Biochemist: What is the target, and where does the binder sit on it?

Structural biologist: It is the [ribosomal protein bS18]-alanine N-acetyltransferase from Moraxellaceae. The site spans a helix, several strands and nearby loops, and our 66-residue minibinder meets it mainly through its first and third helices. None of these binders has been made or assayed, so every structure and outcome is a prediction.

Biochemist: The target sequence is: MKQQISHMLTEQSESDLSQIAQLEKQLFSVGSWTDDVLQEFFSQRHTHFFVMRLDNKIMGYCMTQVMFDTAEILRIGVGRAHQGQGVAKQILMDVMTFLRNIKVDKLLLEVRNDNLSAIGLYQGFDFKQIHVRKNYYDNKDGTFTDALILQKGLD

The starting binder is: NLEEKEEKVYEKLYEAAKKILGVEDPEEEKRLIDEVVEELIKEFGIMEEFREQLFRRVLYAKIQMQ

Modelled complex:
Amino acid sequence: MKQQISHMLTEQSESDLSQIAQLEKQLFSVGSWTDDVLQEFFSQRHTHFFVMRLDNKIMGYCMTQVMFDTAEILRIGVGRAHQGQGVAKQILMDVMTFLRNIKVDKLLLEVRNDNLSAIGLYQGFDFKQIHVRKNYYDNKDGTFTDALILQKGLD
Amino acid sequence: NLEEKEEKVYEKLYEAAKKILGVEDPEEEKRLIDEVVEELIKEFGIMEEFREQLFRRVLYAKIQMQ
Repeated sequence: MKQQISHMLTEQSESDLSQIAQLEKQLFSVGSWTDDVLQEFFSQRHTHFFVMRLDNKIMGYCMTQVMFDTAEILRIGVGRAHQGQGVAKQILMDVMTFLRNIKVDKLLLEVRNDNLSAIGLYQGFDFKQIHVRKNYYDNKDGTFTDALILQKGLD
Repeated sequence: NLEEKEEKVYEKLYEAAKKILGVEDPEEEKRLIDEVVEELIKEFGIMEEFREQLFRRVLYAKIQMQ
């Protein structure tokens, strides 16, 4: 019987950050973050890393950052072998529980307007669109895609 | 120290958002935020990979102040 656990990283681990960097390369062909960039994010005062493990392997992660009473999701990723299994949903629930506990009022994120799966997930959590960054994502084929800024209140 | 450095960066980001509250033109908004972010990167030796993070912090603060 598998038990999936999502938790916040409280110590910097080269092994954990290396696993996240490998997932970054798998999931983001452009703009993936390397070990040293992840180490710098981890060292930032208000940045929090959440991971879900299966057999001591990171199968999904989320990076958040708090600025005053607002938080941003910097990245959320699920390894391809583990997608479609509710991993992102569970991590997001745990992130919001943590943010409520530290009295954060709002959670924001950006998503490609063509990422219908992610948009559906966020709408299920009552995120609402509050802004659009037109042509923000360069697809590298002469086309561009908008970034939607979504917000959820955390009462 | 490092905590003071981070606090100064946050203060400058917040003040930048306040200064552009009335700016509605997306191109002018982007230009003003880019200018502050460039100055922060140079002043505090911030890695180029964090440029977009700083940009979003200003933009999000502006949006939240409305």

We compare each mutant with the reference, the best design so far. What about binder glutamate 3 to tyrosine?

Structural biologist: Glu3, in helix 1, only grazes the target's Arg45. The mutant ranks about the same, so the reference stays. The ring lies against Arg45, but that apparently adds little.

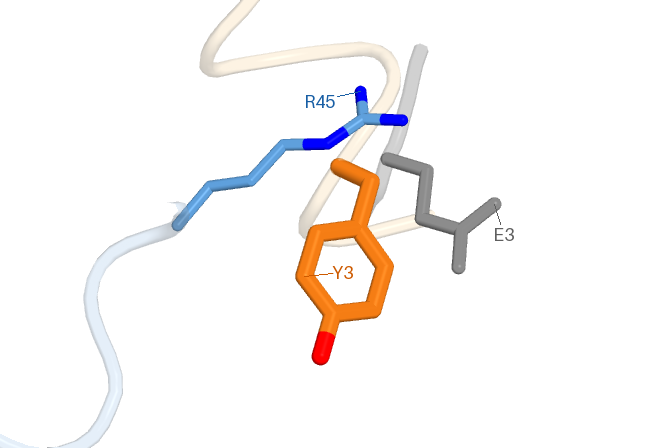
Glutamate 3 to tyrosine beside Arg45, with the old side chain gray, the new one orange and target residues blue. The close-ups each come from a single predicted structure, whose polar contacts are dashed; the discussion ignores those that don't recur across predictions.

Biochemist: And glutamate 52 to aspartate?

Structural biologist: In helix 3, Glu52 forms a salt bridge with target Arg133 and a hydrogen bond with Tyr136, but lies near the negative Glu110. Predicted affinity hardly changes. Aspartate keeps Tyr136 while losing both the bridge and the repulsion, which may cancel out.

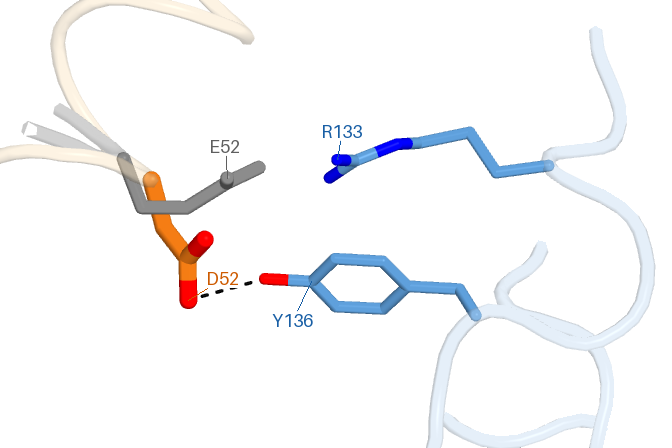
Glutamate 52 to aspartate, with target Arg133 and Tyr136.

Biochemist: What about glutamate 7 to tyrosine, leucine 59 to alanine and tyrosine 60 to lysine together?

Structural biologist: Glu7 pairs with the target's Arg45. In helix 3, Leu59 rests on target Arg133 and Ile149, and Tyr60 on Glu72, Leu108 and Ile149. This mutant ranks far worse. It cannot be placed reliably on the target. Losing hydrophobic cover over Leu108 and Ile149 is a plausible cause, though no mutation is isolated.

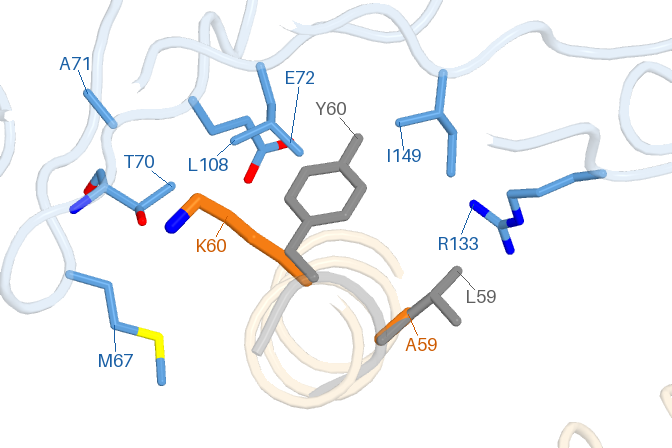
Tyrosine 60 to lysine and leucine 59 to alanine, overlaid on the reference pose near target Glu72, Leu108, Arg133 and Ile149.

Biochemist: Glutamine 53 to valine?

Structural biologist: Gln53, in helix 3, hydrogen-bonds to the target's Gln44 and Gln65. The mutation is predicted to strengthen binding, and this becomes the reference. Valine nestles against target Phe41 and Leu74. Burying those nonpolar surfaces probably pays more than hydrogen bonds that water could also supply.

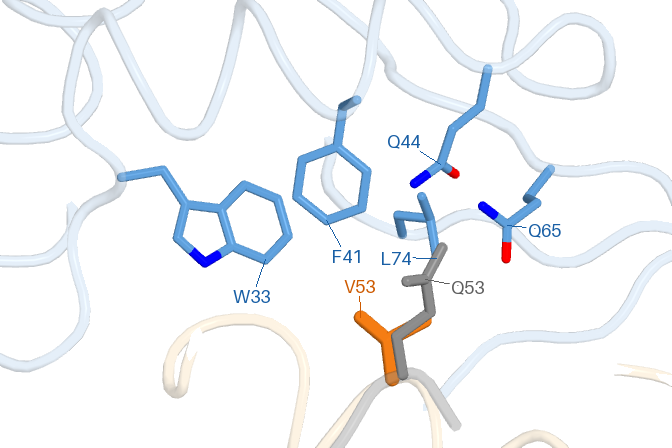
Glutamine 53 to valine among target Phe41, Gln44, Gln65 and Leu74.

Biochemist: How about phenylalanine 50 to methionine, glutamate 52 to tryptophan and arginine 56 to leucine?

Structural biologist: Phe50 touches the target's Glu40 and Phe41, and Glu52 its Arg133 and Tyr136. Arg56 makes a salt bridge to target Glu72 and lies against Glu110. The modelled interface deteriorates sharply. The binder shifts, putting Met50 on target Phe41 and Gln65, Trp52 on Leu74 and Glu110, and Leu56 on Leu108 and Ile149. Binder Val53 loses its hydrophobic partners. The missing salt bridges or tryptophan's bulk could be responsible.

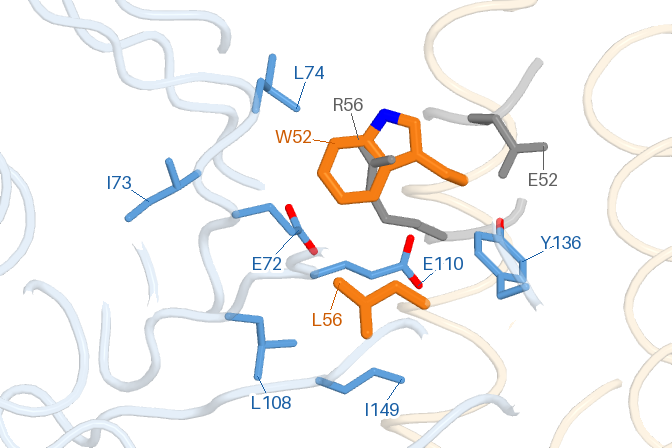
Arginine 56 to leucine and glutamate 52 to tryptophan, near target Glu72, Leu74, Leu108 and Glu110.

Biochemist: Leucine 2 to lysine with tyrosine 60 to phenylalanine?

Structural biologist: Leu2, early in helix 1, brushes the target's Ser43, while Tyr60 covers its Glu72, Leu108 and Ile149. Predicted affinity increases, and both mutations are carried forward. Lys2 gains a salt bridge to target Glu40 and a hydrogen bond to Ser43. Phe60 keeps the ring's contacts without the hydroxyl, and binder Arg56 adds a bridge to target Glu110. The new polar pairings may help, but either mutation could account for the gain.

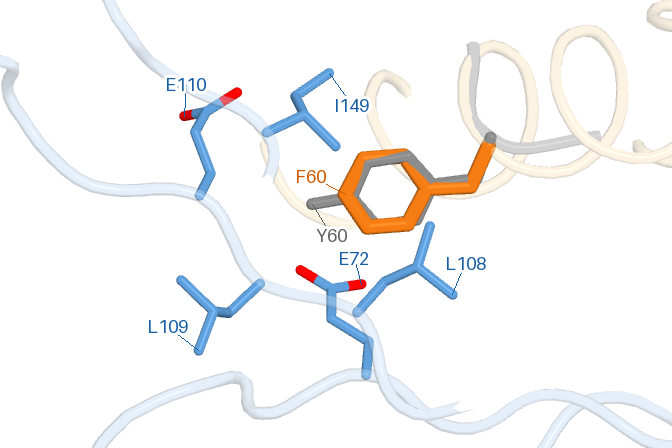
Tyrosine 60 to phenylalanine against target Glu72, Leu108 and Ile149.

Biochemist: What does lysine 30 to glutamate do?

Structural biologist: Lys30, in helix 2, has no lasting contact with the target. The ranking is essentially unchanged. Glu30 forms a salt bridge to target Arg133, perhaps too exposed to matter, and binder Lys2 loses its packing against target Ser43.

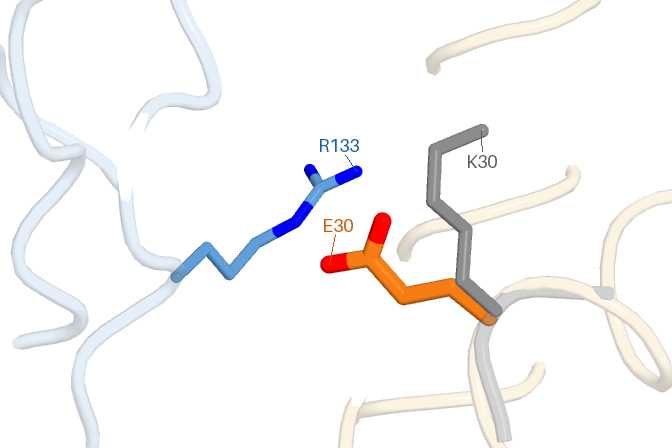
Lysine 30 to glutamate, with target Arg133.

Biochemist: Glutamate 6 to lysine plus glutamine 64 to methionine?

Structural biologist: Glu6, in helix 1, touches the target's Gln44 and hydrogen-bonds to its Arg45 backbone. Gln64, late in helix 3, hydrogen-bonds to target Lys106 and Gln151. The pair is predicted to weaken binding greatly. Lys6 bonds to target Ser43, which binder Lys2 gives up, and Met64 lies on target Lys106 and Leu108 without the hydrogen bonds. Competition between the lysines or loss of the polar anchor could explain it.

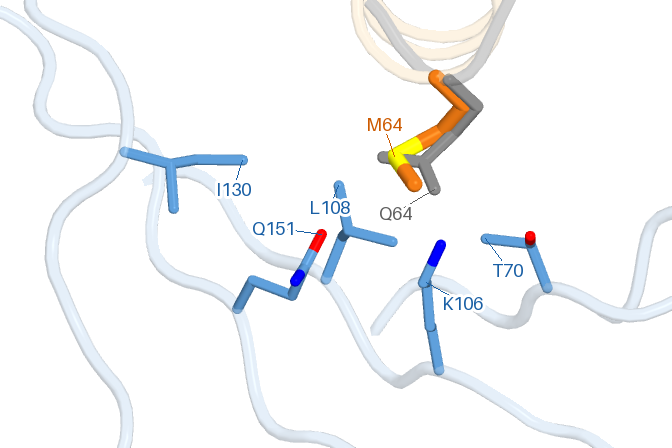
Glutamine 64 to methionine near target Lys106, Leu108 and Gln151.

Biochemist: And glutamate 49 to alanine, phenylalanine 50 to methionine and arginine 57 to alanine?

Structural biologist: All are in helix 3. Glu49 touches the target's Trp33 and Val37, Phe50 its Glu40 and Phe41, and Arg57 its Met67, with a hydrogen bond to Gln65. The modelled interface improves, making this the reference. Ala49 keeps Val37, and its backbone hydrogen-bonds to Trp33. Met50 retains phenylalanine's partners, and Ala57 scarcely reaches Met67. Binder Val53 and Tyr14 gain target Trp33 and Phe68 respectively, although Arg56 loses its bridge to Glu110 and Glu52 its packing on Tyr136. Smaller side chains may let the helix settle better, but the credit belongs to the set.

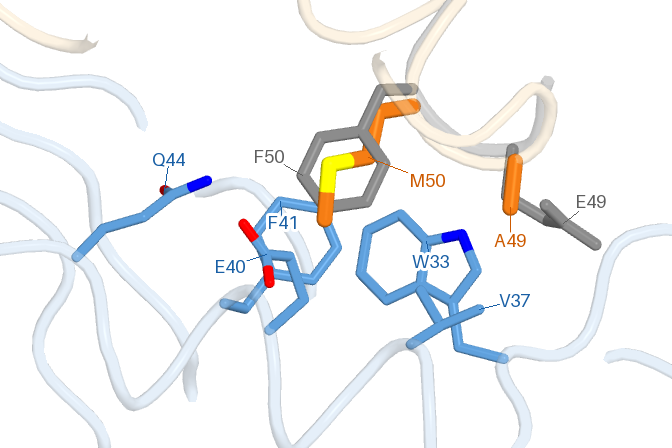
Phenylalanine 50 to methionine and glutamate 49 to alanine, beside target Trp33, Val37, Glu40 and Phe41.

Biochemist: Tyrosine 14 to leucine?

Structural biologist: Tyr14, in helix 1, leans on the target's Phe68. Predicted affinity holds about steady. Leucine touches both Phe68 and Met67, so a ring seems unnecessary here.

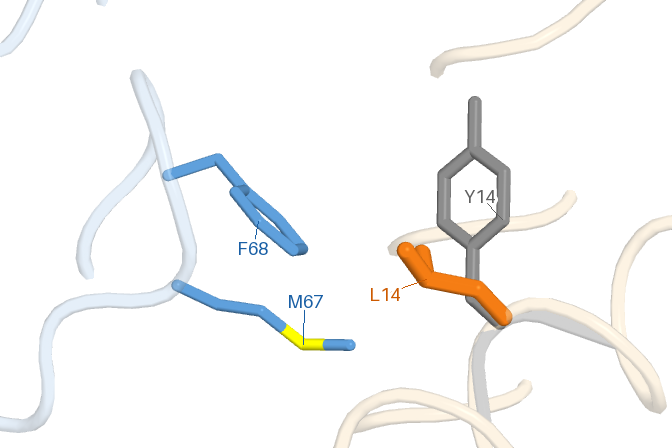
Tyrosine 14 to leucine, with target Met67 and Phe68.

Biochemist: What about lysine 30 to glutamate on this reference?

Structural biologist: Lys30 still has no stable partner on the target. The mutant ranks about level. Glutamate finds no partner either, which probably explains it.

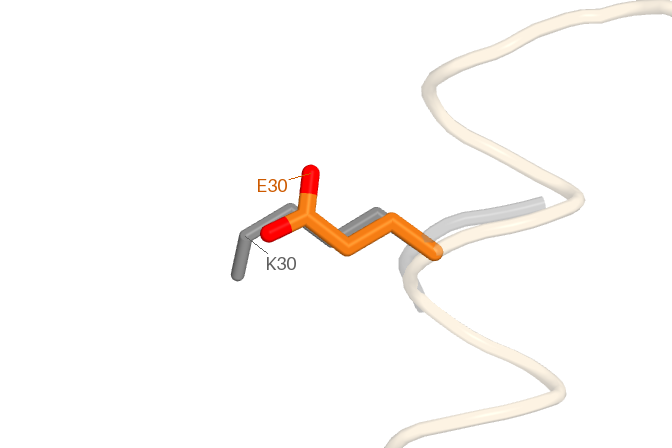
Lysine 30 to glutamate, with no target residue close enough to draw.

Biochemist: Suppose we combine tyrosine 10 to methionine, tyrosine 14 to leucine and lysine 30 to glutamate?

Structural biologist: Tyr10, in helix 1, sits on the target's His46 and Met67, Tyr14 sits on its Phe68, and Lys30 is unpaired. The modelled interface is about as good as before. Met10 and Leu14 keep those contacts, apparently standing in for the rings, while Glu30 just skims target Arg133.

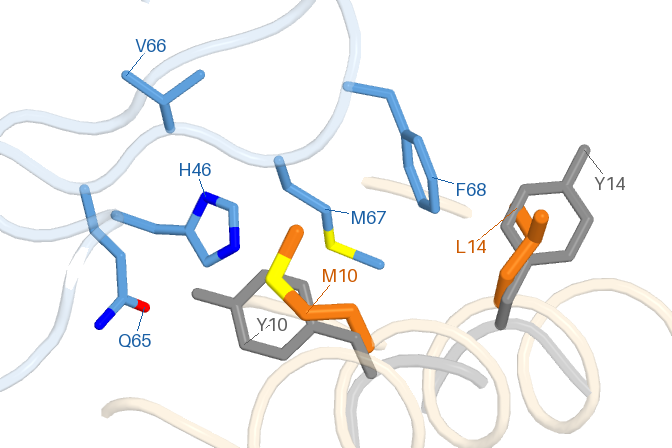
Tyrosine 10 to methionine and tyrosine 14 to leucine, near target His46, Met67 and Phe68.

Biochemist: Tyrosine 10 to aspartate with phenylalanine 60 to asparagine?

Structural biologist: Tyr10 contacts target His46 and Met67, and Phe60 now covers target Glu72, Leu108, Leu109 and Ile149. Predicted affinity decreases. Asp10 keeps only Met67. Asn60 hydrogen-bonds to Glu72 and touches Leu108, but loses Leu109 and Ile149. Binder Arg56 gains polar contacts, while Ala49 loses its bond to target Trp33. Small polar groups probably cannot replace the nonpolar packing at one or both positions.

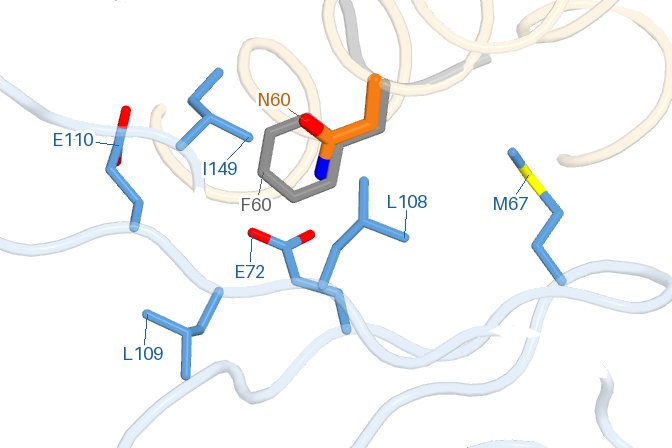
Phenylalanine 60 to asparagine among target Glu72, Leu108, Leu109 and Ile149.

Biochemist: Glutamate 6 to asparagine with tyrosine 10 to leucine?

Structural biologist: Glu6 rests against the target's Gln44, and Tyr10 against its His46 and Met67. There is little predicted effect on binding. Asn6 moves to His46, and Leu10 keeps both of tyrosine's partners, suggesting that an aliphatic side chain suffices.

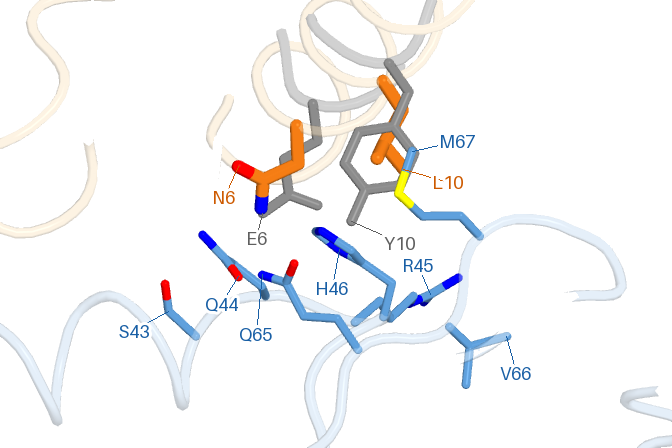
Tyrosine 10 to leucine and glutamate 6 to asparagine, near target Gln44, His46 and Met67.

Biochemist: How does tyrosine 14 to glutamate fare?

Structural biologist: Tyr14's partner is still target Phe68. The ranking barely moves. Even glutamate lies against that ring, so the position seems undemanding.

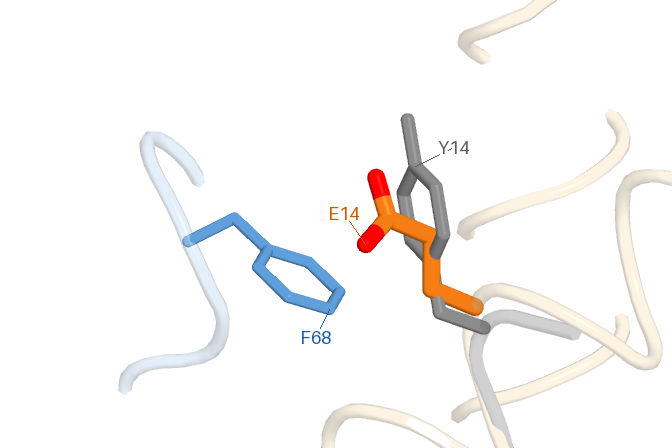
Tyrosine 14 to glutamate beside target Phe68.

Biochemist: And glutamate 6 to aspartate?

Structural biologist: Glu6 touches the target's Gln44. Predicted affinity is much the same. The shorter aspartate only grazes target Ser43, Gln44 and Arg45. New packing of binder Tyr10 on target Gln65, and Glu52 on Tyr136, may compensate.

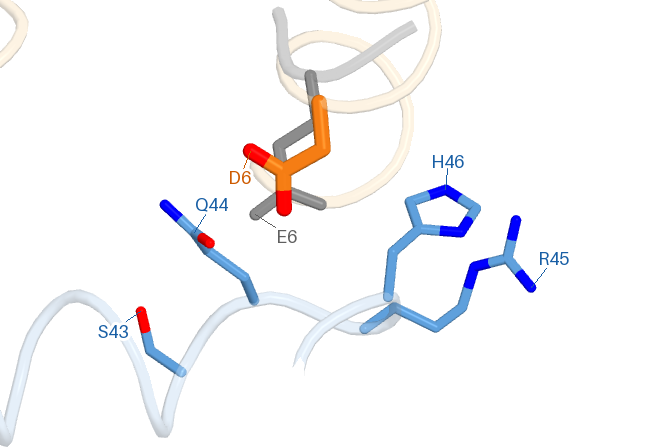
Glutamate 6 to aspartate, with target Ser43, Gln44 and Arg45.

Biochemist: What about tyrosine 10 to methionine, lysine 30 to glutamate and isoleucine 63 to leucine?

Structural biologist: Tyr10 lies on target His46 and Met67, Lys30 remains free, and Ile63, in helix 3, meets target His131. Predicted affinity decreases steeply. Met10 keeps only Met67, Glu30 has no partner, and Leu63 still meets His131. Binder Ala49 and Val53 lose their contacts with target Trp33, and Leu59 loses Ile149, despite new salt bridges elsewhere. The first two mutations were tolerated alongside Leu14, so suspicion falls on leucine's different branching at position 63, though its local contacts don't explain the drop.

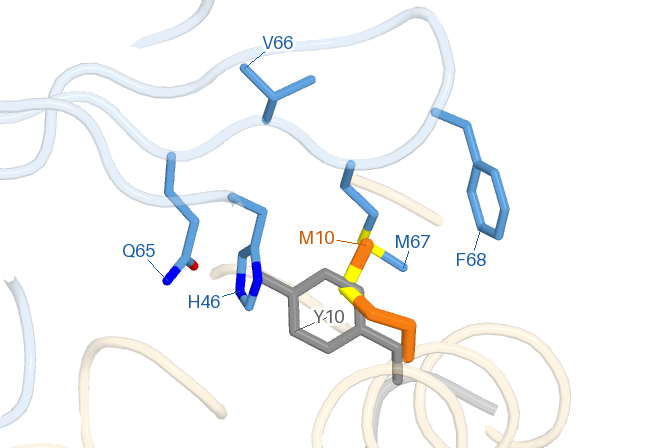
Tyrosine 10 to methionine near target His46 and Met67.

Biochemist: Alanine 49 to valine with arginine 56 to proline?

Structural biologist: Ala49 engages the target's Trp33 and Val37, and Arg56 its Glu72 and Glu110. This ranks much worse. No dependable binding arrangement emerges. Proline removes the salt bridge to Glu72 and probably disrupts helix 3, though valine may contribute too.

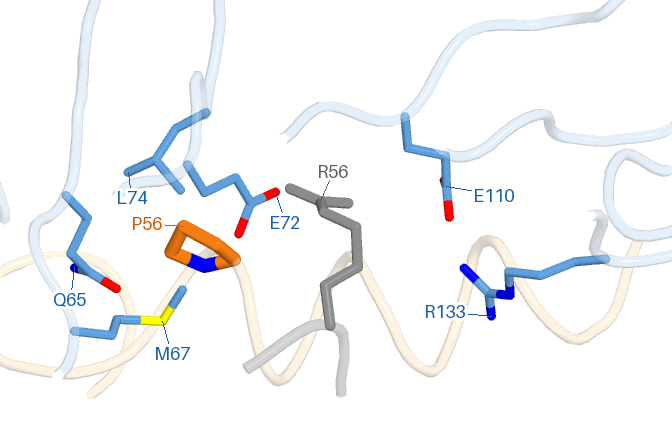
Arginine 56 to proline, overlaid on the reference pose near target Glu72 and Glu110.

Biochemist: And alanine 49 to leucine alone?

Structural biologist: Ala49 touches target Val37 and bonds through its backbone to Trp33. The mutation is predicted to weaken binding substantially. Leucine keeps Val37 but loses the hydrogen bond. Binder Met47, in the preceding loop, comes off target Asp36 and Val37, and Met50 off Glu40. The branched side chain probably pushes this corner away, whereas the earlier, more flexible glutamate may have been easier to accommodate.

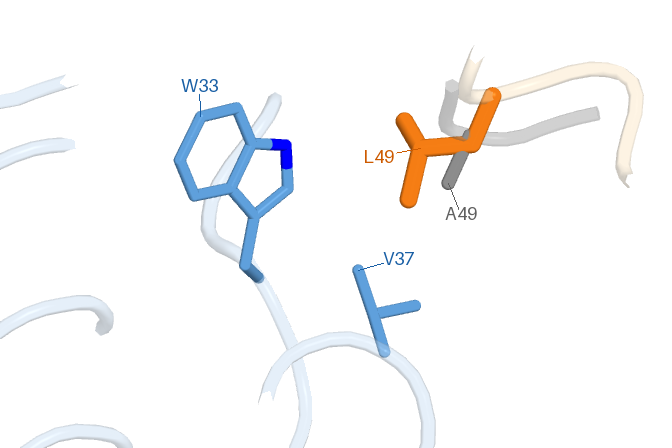
Alanine 49 to leucine beside target Trp33 and Val37.

Biochemist: Which design comes out best overall?

Structural biologist: The one combining leucine 2 to lysine, glutamate 49 to alanine, phenylalanine 50 to methionine, glutamine 53 to valine, arginine 57 to alanine and tyrosine 60 to phenylalanine. It ranks far better than the start, and its interface is predicted with confidence.

Its sequence is: NKEEKEEKVYEKLYEAAKKILGVEDPEEEKRLIDEVVEELIKEFGIMEAMREVLFRAVLFAKIQMQ

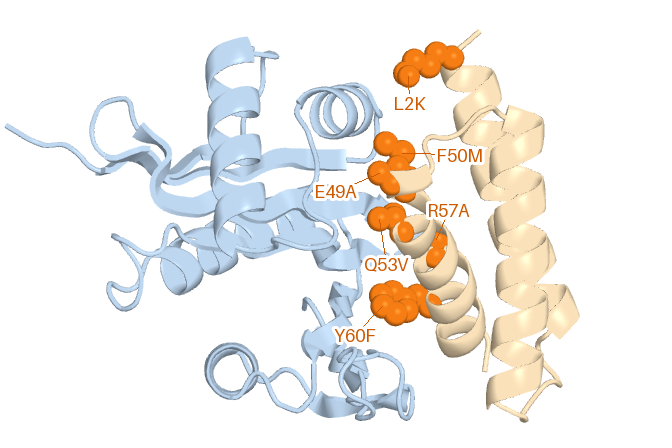
The final complex, with the target pale blue, the binder pale orange and side chains that differ from the start as orange spheres.

Biochemist: So what does this target want from a binder?

Structural biologist: The predictions favor an interface carried by helix 3. The clearest evidence, from single mutations, supports valine over glutamine at binder position 53, facing target Trp33, Phe41 and Leu74, and alanine over leucine at 49, beside Trp33 and Val37.

Combined mutations suggest the rest. They favor arginine at 56 for the target's acidic Glu72 and Glu110, and leucine at 59 with an aromatic ring at 60 over its Leu108 and Ile149. Methionine fits at 50 against target Phe41, isoleucine at 63 against His131, and glutamine at 64 for hydrogen bonds to Lys106 and Gln151. In helix 1, lysine at 2 suits target Glu40 and Ser43, and a sizeable hydrophobic residue at 10 suits His46 and Met67. Binder positions 3, 14 and 30 look permissive, and 52 accepts either acid.

The predictions argue against leucine at 49 and, with less certainty about the individual culprit, against proline or leucine at 56, lysine or asparagine at 60, leucine at 63, and lysine at 6 paired with methionine at 64.